User: The target is a recombinase family protein from unclassified Streptomyces.
Target sequence: MQMRDECGQLELKPLLYGYMRVLSQMSEEEVRGVHARMEAYAQREGYVLASVFHEYAPETQWAFTELVDVVKRSAAHRVVVPALRDLGLSVPLQNALIVHLECVGGAHVVGLDEL
Starting binder sequence: MTPEEYVEKRKKELYEKVQKTDDPREILAAFLRFLSEVRAAYPNDPKMKRKIDKYAIYVQYMNAEDYRLFVEFIVTV

Predicted complex (target, then binder):
């Protein structure tokens, strides 16, 4: 699965996917900062950060749909978000989507703001 | 008709209800009916039971936008 080892060694670390909402007012520096925090989390917890999905439009969930498909295929064990509200503005929706990811692929969702 | 075929029919009905109806009480009733039917269709699946029970709690507190967004995923049961 993880045949692309930047260190030149094959390591079978579990995969981590990121998901974040990118609002029109966010600077490129803010987006890069979130990516850096996700990468630091991955390194700290022993994951490979395989990809980060970006949701640009508030009224669609195109990136989340792709994340679900990837989690189903890759048996990823974890998804990281900057905050649970990136999944949706209401707590009931956040919780329902978290359960959905757990059920389709066994992926546990972690918010970086829950450090 | 198999239980799975019945559930597929109900997924389509739920999806259409959410698209056509603005009354959140009617939408909630449709979600809860659907969840009950799915649970009955898979009586020996503890993973499904846990998922359905949690969904039944969360849908009770959703607003109209939440239902519209969530229905896209609940139909992939």
């Amino acid at each position: 699965m993880q045949m692309r080892d930047e260190c030149g060694q094959l390591e079978l670390k579990p995969l981590l996917y990121g998901y974040m909402r990118v609002l029109s007012q966010m600077s490129e520096e803010e987006v890069r900062g979130v990516h850096a925090r996700m990468e630091a989390y991955a390194q700290r917890e022993g994951y490979v950060l395989a990809s980060v999905f970006h949701e640009y439009a508030p009224e669609t969930q195109w990136a989340f749909t792709e994340l679900v498909d990837v989690v189903k295929r890759s048996a990823a064990h974890r998804v990281v978000v900057p905050a649970l509200r990136d999944l949706g503005l209401s707590v009931p929706l956040q919780n329902a989507l978290i359960v959905h990811l757990e059920c389709v692929g066994g992926a546990h969702v972690v918010g970086l703001d829950e450090l | 008709m198999t239980p799975e075929e019945y559930v597929e029919k109900r997924k389509k009905e739920l999806y259409e209800k959410v698209q056509k109806t603005d009354d959140p009480r009617e939408i909630l009733a449709a979600f809860l009916r659907f969840l009950s039917e799915v649970r009955a269709a898979y009586p020996n699946d503890p993973k499904m039971k846990r998922k359905i029970d949690k969904y039944a709690i969360y849908v009770q507190y959703m607003n109209a936008e939440d239902y519209r967004l969530f229905v896209e995923f609940i139909v992939t049961v």
Structures here are computed, and so is every verdict on whether a change strengthens, weakens or maintains binding; none of it is measured. How is the p.Lys51Leu + p.Tyr61Arg + p.Leu69Glu mutant predicted to bind the target compared with the starting design, our first running best?

Reply: It is predicted to bind far more weakly, so the starting design stays. In that design, helix 3 of the binder sets Lys51 against the target's Val99 and Cys103, and Tyr61 against Pro92. On helix 4, Leu69 meets Gln61 and Leu93. The mutant's pose is too uncertain to read new contacts. Glu69 probably suits nonpolar Leu93 poorly, though the three mutations can't be separated.

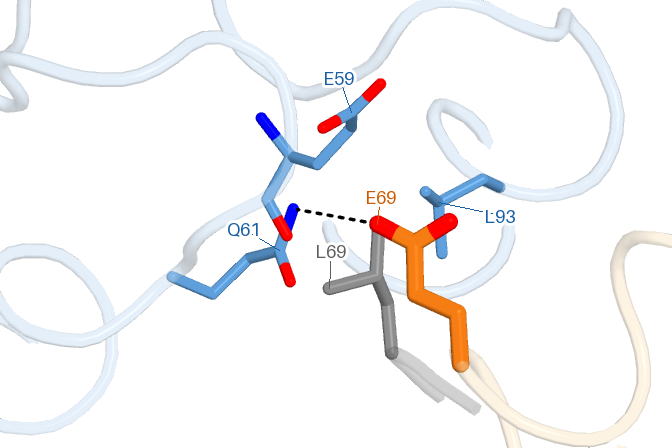
Close-up of p.Leu69Glu, with the old side chain in gray, the new one in orange and the target's Glu59, Gln61 and Leu93 in blue. The close-ups each come from a single predicted structure, whose polar contacts are dashed; only those that persist from model to model count as bonds in the text.

User: Is the p.Lys54Arg + p.Tyr55Arg + p.Leu69Ala mutant a predicted improvement over the running best?

Reply: No, it's a large predicted step backward, and the running best is unchanged. Binder residues Lys54 and Tyr55, both on helix 3, rest on the target's Val99, and Tyr55 also hydrogen-bonds to His100. Leu69 touches Gln61 and Leu93. No reliable pose emerges for the mutant. One likely problem is Arg55, which puts a charge where Tyr's ring met nonpolar Val99.

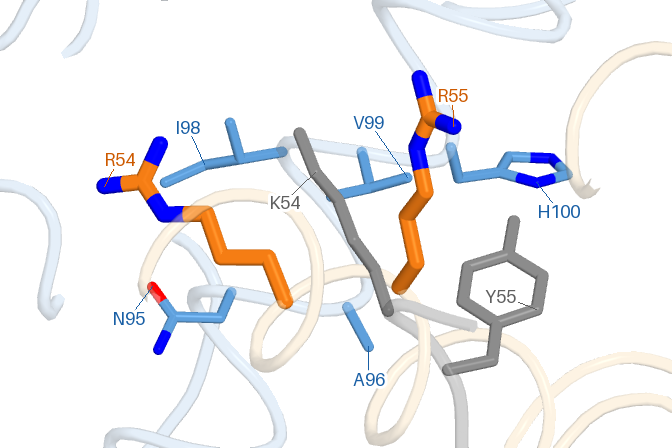
Close-up of p.Lys54Arg and p.Tyr55Arg with the target's Asn95, Ala96, Ile98, Val99 and His100.

User: Does the p.Lys51Glu + p.Asp66Tyr + p.Leu69Met mutant bind more tightly than the running best, by prediction?

Reply: No; predicted binding is much weaker, and the mutant is dropped. At the start of helix 4, the binder's Asp66 hydrogen-bonds to the target's Ser90 and lies against Leu93. Lys51 and Leu69 hold their usual places by Val99 and Cys103, and by Gln61 and Leu93. The new contacts can't be trusted, but Tyr66 lacks Asp's charge and is much bulkier, which may upset the Ser90 contact.

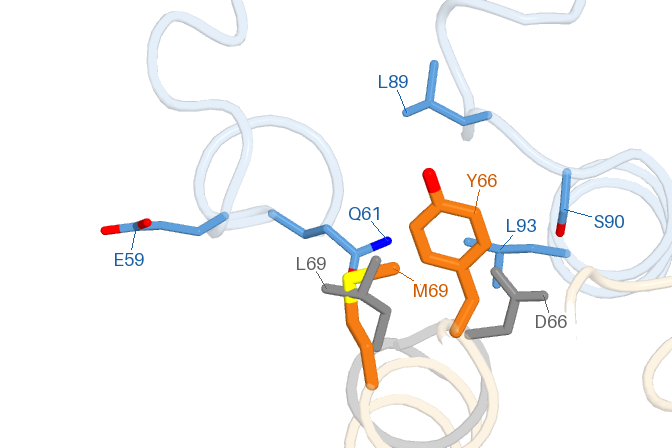
Close-up of p.Leu69Met and p.Asp66Tyr, laid onto the earlier design's pose, with the target's Glu59, Gln61, Leu89, Ser90 and Leu93.

User: True or false: p.Tyr58Ile + p.Phe70Tyr + p.Thr76Ser would cost the binder some of its predicted binding.

Reply: True, and the predicted loss is large; the running best stays. Tyr58 on helix 3 sits against the target's Asn95 and Ala96. On helix 4, Phe70 covers Ala96 and Leu97, while Thr76 only grazes His100. The mutant gives no dependable pose. Tyr70 would bring a polar hydroxyl to a mostly nonpolar contact, a possible reason, but the set doesn't show which mutation matters.

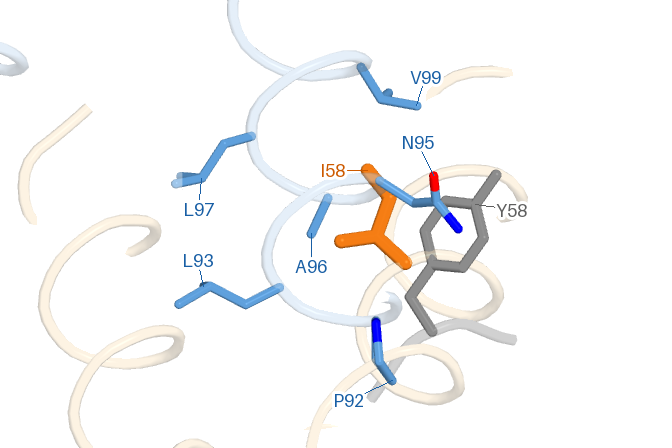
Close-up of p.Tyr58Ile, laid onto the earlier design's pose, with the target's Pro92, Leu93, Asn95, Ala96, Leu97 and Val99.

User: Assuming the p.Tyr55Thr + p.Arg68His + p.Phe73Leu mutant were built, would it be expected to beat the running best?

Reply: Probably not; it is predicted to fall far short, and nothing carries forward. Phe73, on helix 4, has the broadest contact in the binder, reaching the target's Gln61, Phe64, Thr65, Leu97 and His100. Arg68 only skims Glu59. With the mutant's pose unsettled, the clearest suspect is Thr55, which is probably too small to replace Tyr against Val99.

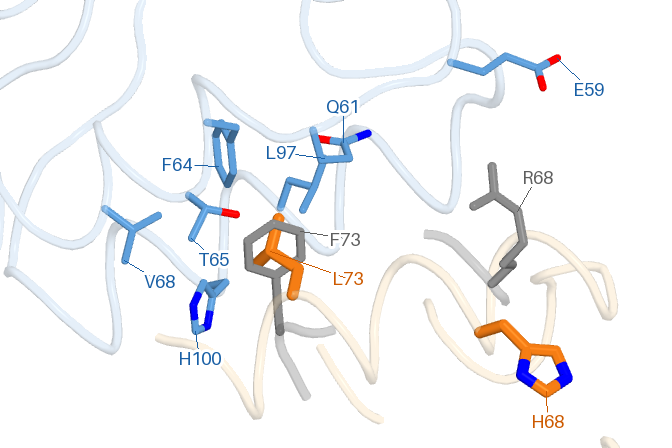
Close-up of p.Phe73Leu and p.Arg68His with the target's Glu59, Gln61, Phe64, Thr65, Val68, Leu97 and His100.

User: How is the p.Tyr55Lys + p.Asp66Lys + p.Leu69His mutant predicted to bind compared with the running best?

Reply: Far more weakly, by prediction, so the running best holds. All three binder positions have work to do: Tyr55 at Val99 and His100, Asp66 at Ser90 and Leu93, Leu69 at Gln61 and Leu93. Their replacements have no well-defined contacts. Lys66 reverses Asp's charge, which plausibly disrupts the Ser90 interaction, but the blame may be shared.

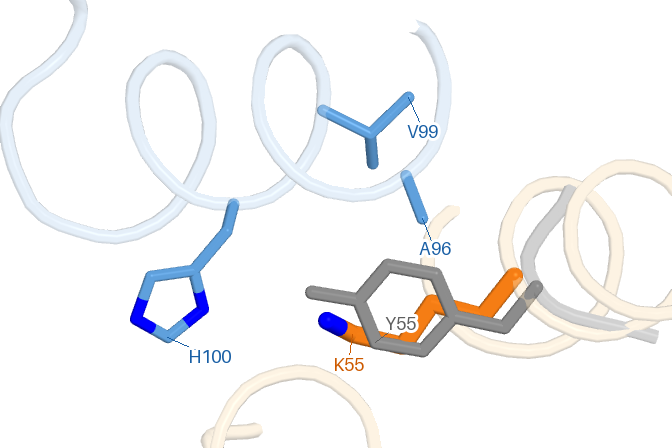
Close-up of p.Tyr55Lys, laid onto the earlier design's pose, with the target's Ala96, Val99 and His100.

User: Is the p.Lys47Phe + p.Tyr61Ile + p.Met62Leu mutant a predicted improvement over the running best?

Reply: No, it's predicted to be a large step backward and is not kept. Tyr61, at the end of helix 3, and Met62, in the loop after it, both rest on the target's Pro92; Lys47 has only a slight contact with Cys103. The model can't place the mutant reliably. Ile61 loses the aromatic ring that faced Pro92, a possible cause.

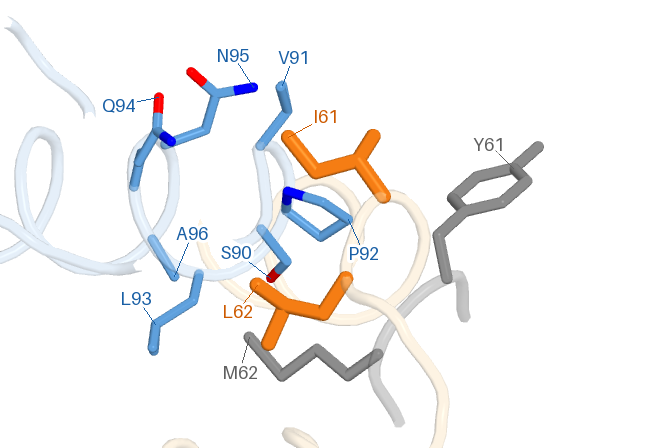
Close-up of p.Met62Leu and p.Tyr61Ile, laid onto the earlier design's pose, with the target's Ser90, Val91, Pro92, Leu93, Gln94, Asn95 and Ala96.

User: Does the p.Lys51Glu + p.Arg68Gln + p.Phe73Trp mutant bind more tightly than the running best, by prediction?

Reply: No; binding is predicted to be much weaker, and the running best remains the starting design. Phe73 loses its place among Gln61, Phe64, Thr65, Leu97 and His100 of the target, and no firm pose replaces it. Trp is aromatic too, but larger, so it may be too big for this site. Glu51 also reverses a charge, so the cause isn't isolated.

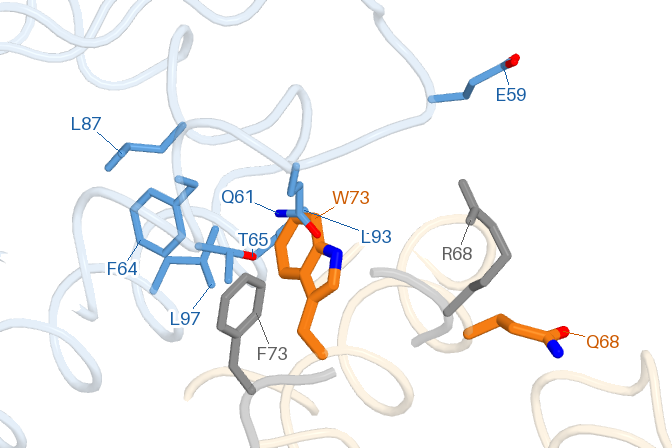
Close-up of p.Phe73Trp and p.Arg68Gln, laid onto the earlier design's pose, with the target's Glu59, Gln61, Phe64, Thr65, Leu87, Leu93 and Leu97.

User: True or false: p.Lys47Gln + p.Phe73Leu + p.Val77Gln would cost the binder some of its predicted binding.

Reply: False; it gains a great deal of predicted binding and becomes the running best. Leu73 keeps the target's Phe64, Thr65 and His100 but gives up Gln61 and Leu97. Val77, in the C-terminal tail, touched nothing; Gln77 meets Val68 and His100 and hydrogen-bonds to His100. Gln47 loses Lys47's slight contact with Cys103. Nearby, Tyr55 reaches His100 and Tyr58 reaches Val99, while Lys51 leaves Val99. The polar Gln77 probably helps, though no mutation is tested alone.

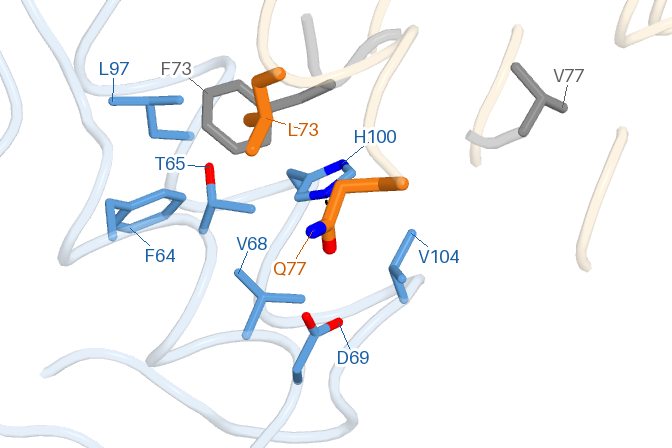
Close-up of p.Phe73Leu and p.Val77Gln with the target's Phe64, Thr65, Val68, Asp69, Leu97, His100 and Val104.

User: Assuming the p.Arg25Lys + p.Tyr58Ile + p.Leu73Phe mutant were built on that, would it be expected to beat the running best?

Reply: Most likely, yes; it is predicted to bind better, and it takes over as the running best. Ile58 keeps the target's Asn95 and Ala96 and swaps Val99 for Pro92. Phe73 returns, regaining Leu97 while letting go of Thr65. Residue 25, on helix 2, touches nothing either way. Lys51 gains Val99 and Val104, and Arg50 gains Cys103; Tyr55 leaves His100, Met62 leaves Leu93 and Leu69 leaves Gln61. Nonpolar Ile58 plausibly suits Pro92 and Ala96, but its share of the gain is unknown.

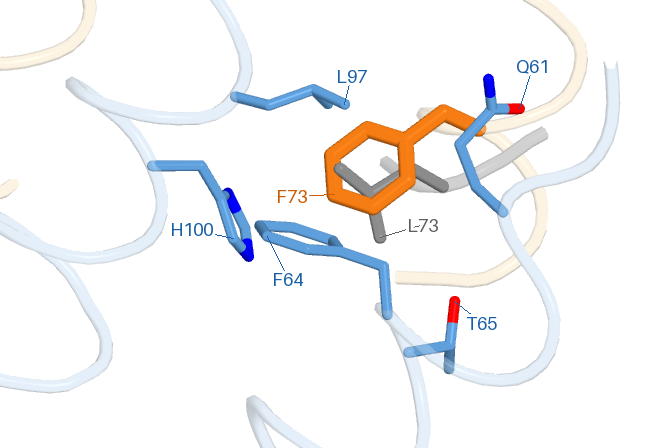
Close-up of p.Leu73Phe with the target's Gln61, Phe64, Thr65, Leu97 and His100.

User: How is the p.Gln47Ser + p.Ile58Met + p.Phe73Trp mutant predicted to bind compared with the running best?

Reply: Far more weakly, by prediction, so it is set aside. Before the change, Ile58 lies on the target's Pro92, Asn95 and Ala96, Phe73 on Phe64, Leu97 and His100, and Gln47 just brushes Cys103. Afterward the pose is unclear. Trp73 again accompanies a large loss, which fits the idea that it is too big here, though its companions could contribute.

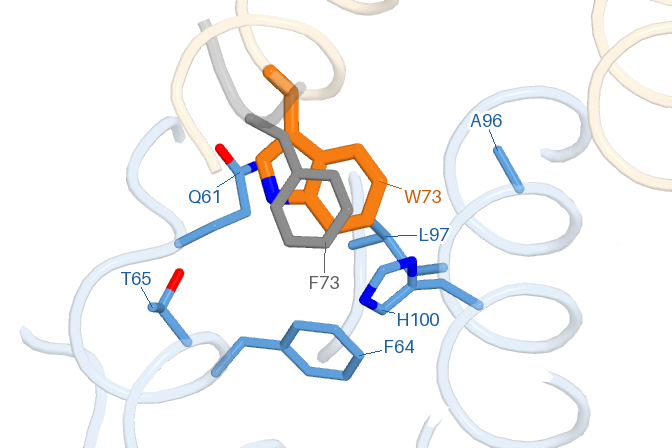
Close-up of p.Phe73Trp, laid onto the earlier design's pose, with the target's Gln61, Phe64, Thr65, Ala96, Leu97 and His100.

User: Is the p.Lys54Ala + p.Leu69Gln + p.Thr76Asn mutant a predicted improvement over the running best?

Reply: No, it's predicted to be on par, so the running best is kept. Ala54 still touches the target's Val99, as Lys54 did. Gln69 keeps Leu69's contacts with Glu59 and Leu93 and adds a hydrogen bond to Gln61. Asn76 has the same faint contact with Thr65 as Thr76. The similar contacts fit the similar prediction, although small gains and losses could cancel.

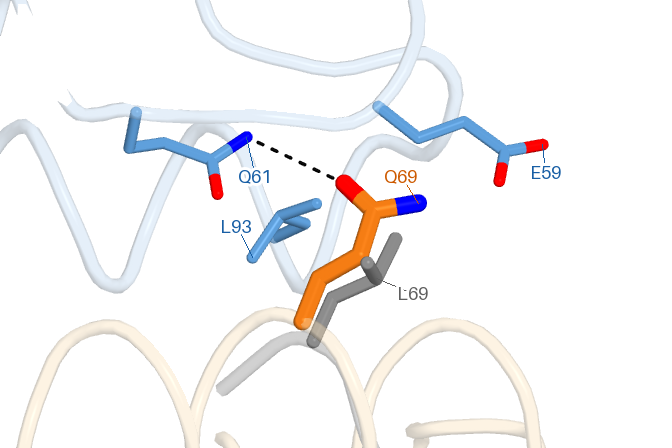
Close-up of p.Leu69Gln with the target's Glu59, Gln61 and Leu93.

User: Does the p.Tyr61Trp + p.Asp66Leu + p.Leu69Tyr mutant bind more tightly than the running best, by prediction?

Reply: No; binding is predicted to be much weaker, and the mutant is not carried forward. It alters Tyr61 at the target's Pro92, Asp66 at Ser90, and Leu69 at Glu59 and Leu93, and leaves no trustworthy pose. Leu66 has a nonpolar side chain that can't replace Asp's hydrogen bond to Ser90, a likely part of the loss.

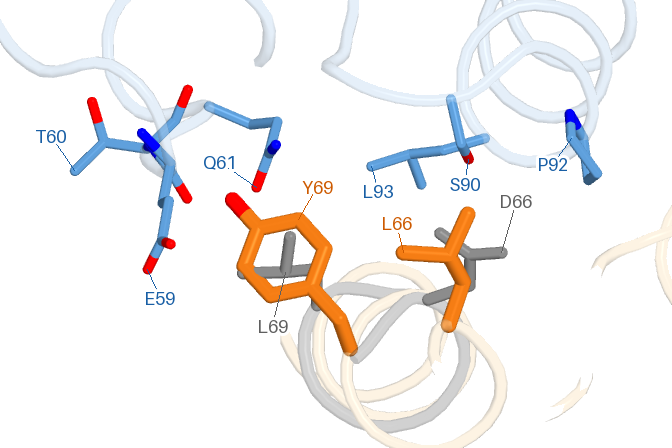
Close-up of p.Leu69Tyr and p.Asp66Leu, laid onto the earlier design's pose, with the target's Glu59, Thr60, Gln61, Ser90, Pro92 and Leu93.

User: True or false: p.Arg50Ala + p.Phe70Asn + p.Phe73Thr would cost the binder some of its predicted binding.

Reply: True; the predicted loss is large, and the running best stands. Phe70 covers the target's Leu93 and Ala96, Phe73 covers Phe64, Leu97 and His100, and Arg50 on helix 3 rests on Cys103. No clear pose survives. Replacing two large aromatic side chains with small polar ones probably weakens the nonpolar contact, but the mutant can't apportion the damage.

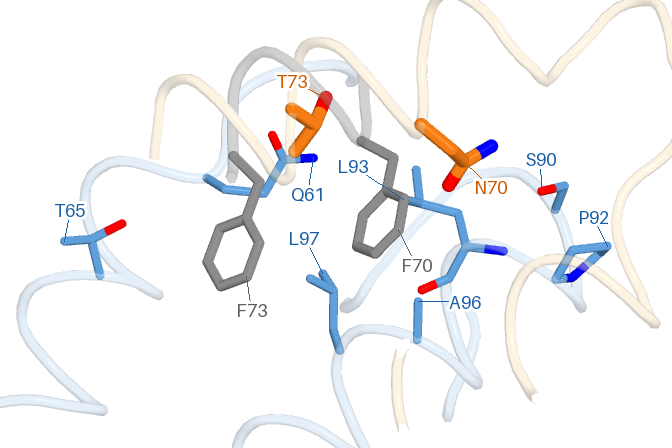
Close-up of p.Phe73Thr and p.Phe70Asn, laid onto the earlier design's pose, with the target's Gln61, Thr65, Ser90, Pro92, Leu93, Ala96 and Leu97.

User: Assuming the p.Lys51Asn + p.Asp66Arg + p.Leu69Asn mutant were built, would it be expected to beat the running best?

Reply: Probably not; it is predicted to fall far short, so nothing changes. Lys51 had been lying along the target's Val99, Cys103 and Val104, Asp66 bonding to Ser90, and Leu69 touching Glu59 and Leu93. The mutant's own contacts are unresolved. Arg66 reverses the charge beside Ser90, as Lys66 did in an earlier losing mutant, and that may be harmful here too.

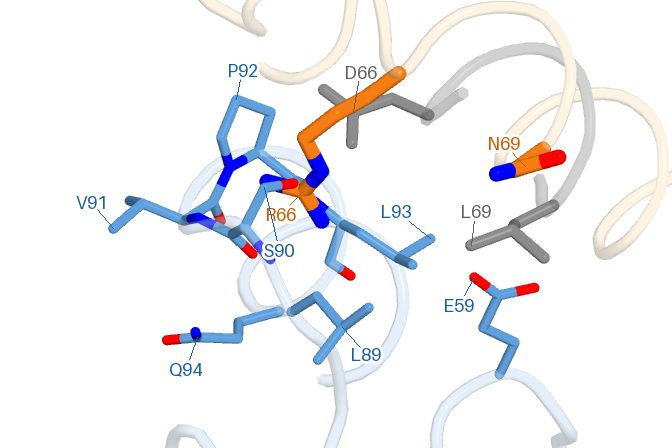
Close-up of p.Asp66Arg and p.Leu69Asn, laid onto the earlier design's pose, with the target's Glu59, Leu89, Ser90, Val91, Pro92, Leu93 and Gln94.

User: How is the p.Gln47Ala + p.Leu69Ile + p.Phe70Val mutant predicted to bind compared with the running best?

Reply: Far more weakly, by prediction, and the running best is unchanged. Gln47 has little contact to lose, and Ile69 is still nonpolar. Phe70 had been resting on the target's Leu93 and Ala96; Val70 is much smaller and may cover them less well. Without a settled pose, that remains a guess.

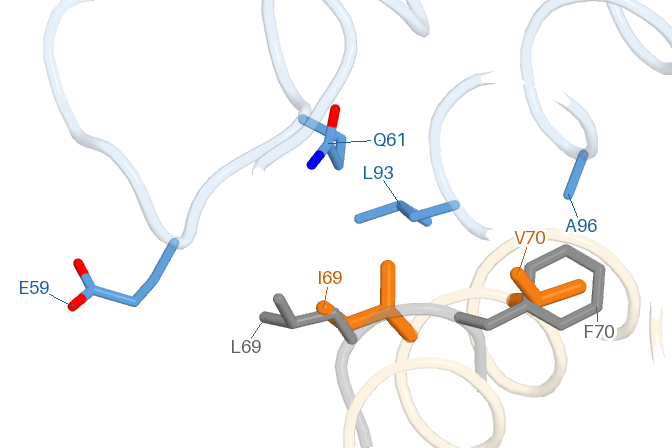
Close-up of p.Leu69Ile and p.Phe70Val with the target's Glu59, Gln61, Leu93 and Ala96.

User: Is the p.Gln47Leu + p.Glu65Lys + p.Phe73Val mutant a predicted improvement over the running best?

Reply: No, it's a large predicted step backward and is rejected. Lys65 removes a like-charge clash between the binder's Glu65 and the target's Glu59 but makes no contact itself, and Leu47 loses the light touch on Cys103. Val73 meets Gln61, Phe64, Thr65 and Leu97 but loses His100. Lys51 trades Val99 and Val104 for a hydrogen bond to the backbone of Cys103; Arg50 leaves Cys103, while Tyr55 gains it and His100. Val73's smaller size may hurt, but these mixed contacts don't explain so large a drop.

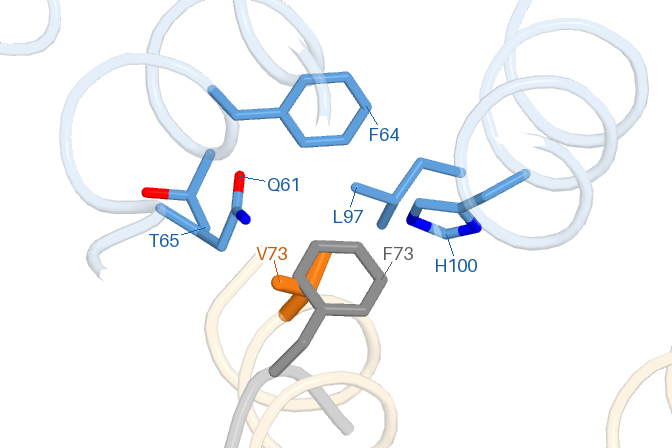
Close-up of p.Phe73Val with the target's Gln61, Phe64, Thr65, Leu97 and His100.

User: Does the p.Arg50Tyr + p.Lys51Leu + p.Lys54Leu mutant bind more tightly than the running best, by prediction?

Reply: No; predicted binding is much weaker, and the running best stays. Tyr50 still meets the target's Cys103 and Leu54 still meets Val99, but Leu51 keeps only Cys103, losing Val99 and Val104. Tyr55 loses Ala96 and Leu69 loses Leu93, while Met62 gains Leu93 and Phe70 gains Leu97. Leu51 also lacks Lys's charge, which may matter, yet the contacts only partly account for the size of the loss.

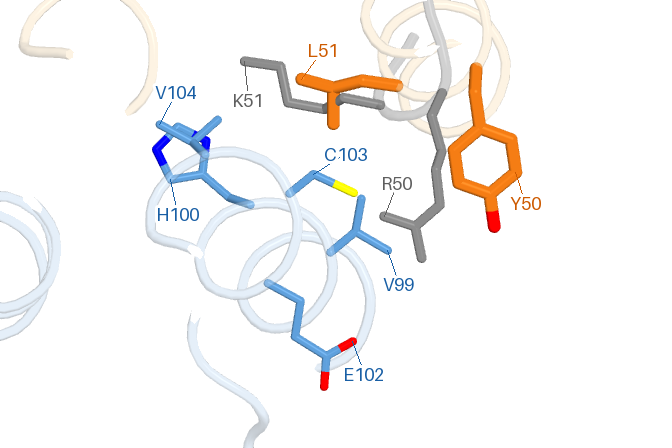
Close-up of p.Lys51Leu and p.Arg50Tyr with the target's Val99, His100, Glu102, Cys103 and Val104.

User: True or false: p.Tyr55Leu + p.Leu69Gln + p.Thr76Asn would cost the binder some of its predicted binding.

Reply: False; it gains predicted binding and becomes the running best. Leu55 stays on the target's Ala96 and Val99 but gives up Tyr55's hydrogen bond to the backbone of Ala96. Gln69 keeps Glu59 and Leu93 and adds a hydrogen bond to Gln61; Asn76 still just touches Thr65. Lys51 swaps Val99 for a hydrogen bond to His100, Phe70 gains Leu97, Phe73 gains Gln61, and Arg50 loses Cys103. The same changes at 69 and 76 came out level alongside Ala54, so nonpolar Leu55 probably helps, unless Ala54 was hiding a gain.

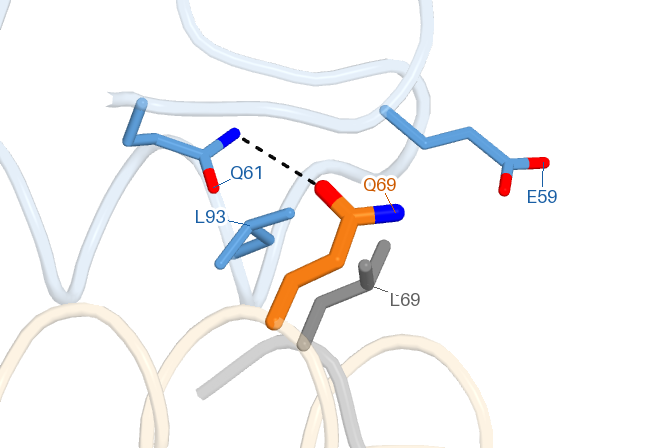
Close-up of p.Leu69Gln with the target's Glu59, Gln61 and Leu93.

User: Which design is the overall best, and what is its sequence?

Reply: It is this last mutant, predicted to bind far better than the starting design. Relative to the start it carries p.Arg25Lys, p.Lys47Gln, p.Tyr55Leu, p.Tyr58Ile, p.Leu69Gln, p.Thr76Asn and p.Val77Gln, with Phe73 restored.
Final binder sequence: MTPEEYVEKRKKELYEKVQKTDDPKEILAAFLRFLSEVRAAYPNDPQMKRKIDKLAIIVQYMNAEDYRQFVEFIVNQ

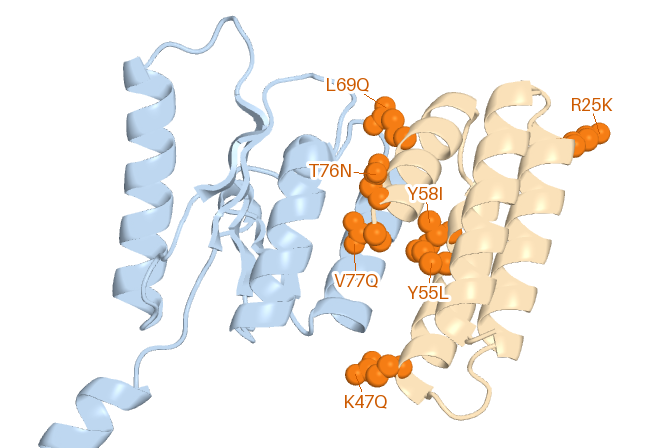
The whole final complex, with the target in pale blue, the binder in pale orange and the side chains that differ from the start as orange spheres.

User: What does this target want from a binder?

Reply: The predictions favor a largely nonpolar face with a few well-placed polar groups. On helix 3, Leu55 and Ile58 suit the target's Pro92, Ala96 and Val99. Arg, Lys and Thr at 55 appear only in losing mutants. Ile58 appears in one losing set and one winning set, so its value depends on context or companions. Tyr61 and Met62 are worth keeping against Pro92, since every set that changed them lost.

On helix 4, the predictions favor Phe at 70 and 73, over Leu93, Ala96 and Leu97 and from Gln61 to His100. At 73, Leu also appears in a winning set, but Trp, Val and Thr appear only in losing ones.

Polar positions need more precision. Keep Asp66 for Ser90; Tyr, Leu, Lys and Arg there all accompany large losses. Gln69 can meet Leu93 and bond to Gln61, and Gln77 can bond to Thr65 and His100. Lys51 fits by His100, Cys103 and Val104, while Glu, Asn and Leu there fare badly in company. Position 54 looks more forgiving, as Ala came out level.

Avoid adding negative charge near Glu59: the binder's Glu65 already sits close to it, though the one set that replaced it with Lys lost. Because mutations came in groups, these are leads rather than proven single effects, and whether any of these designs really binds is unknown.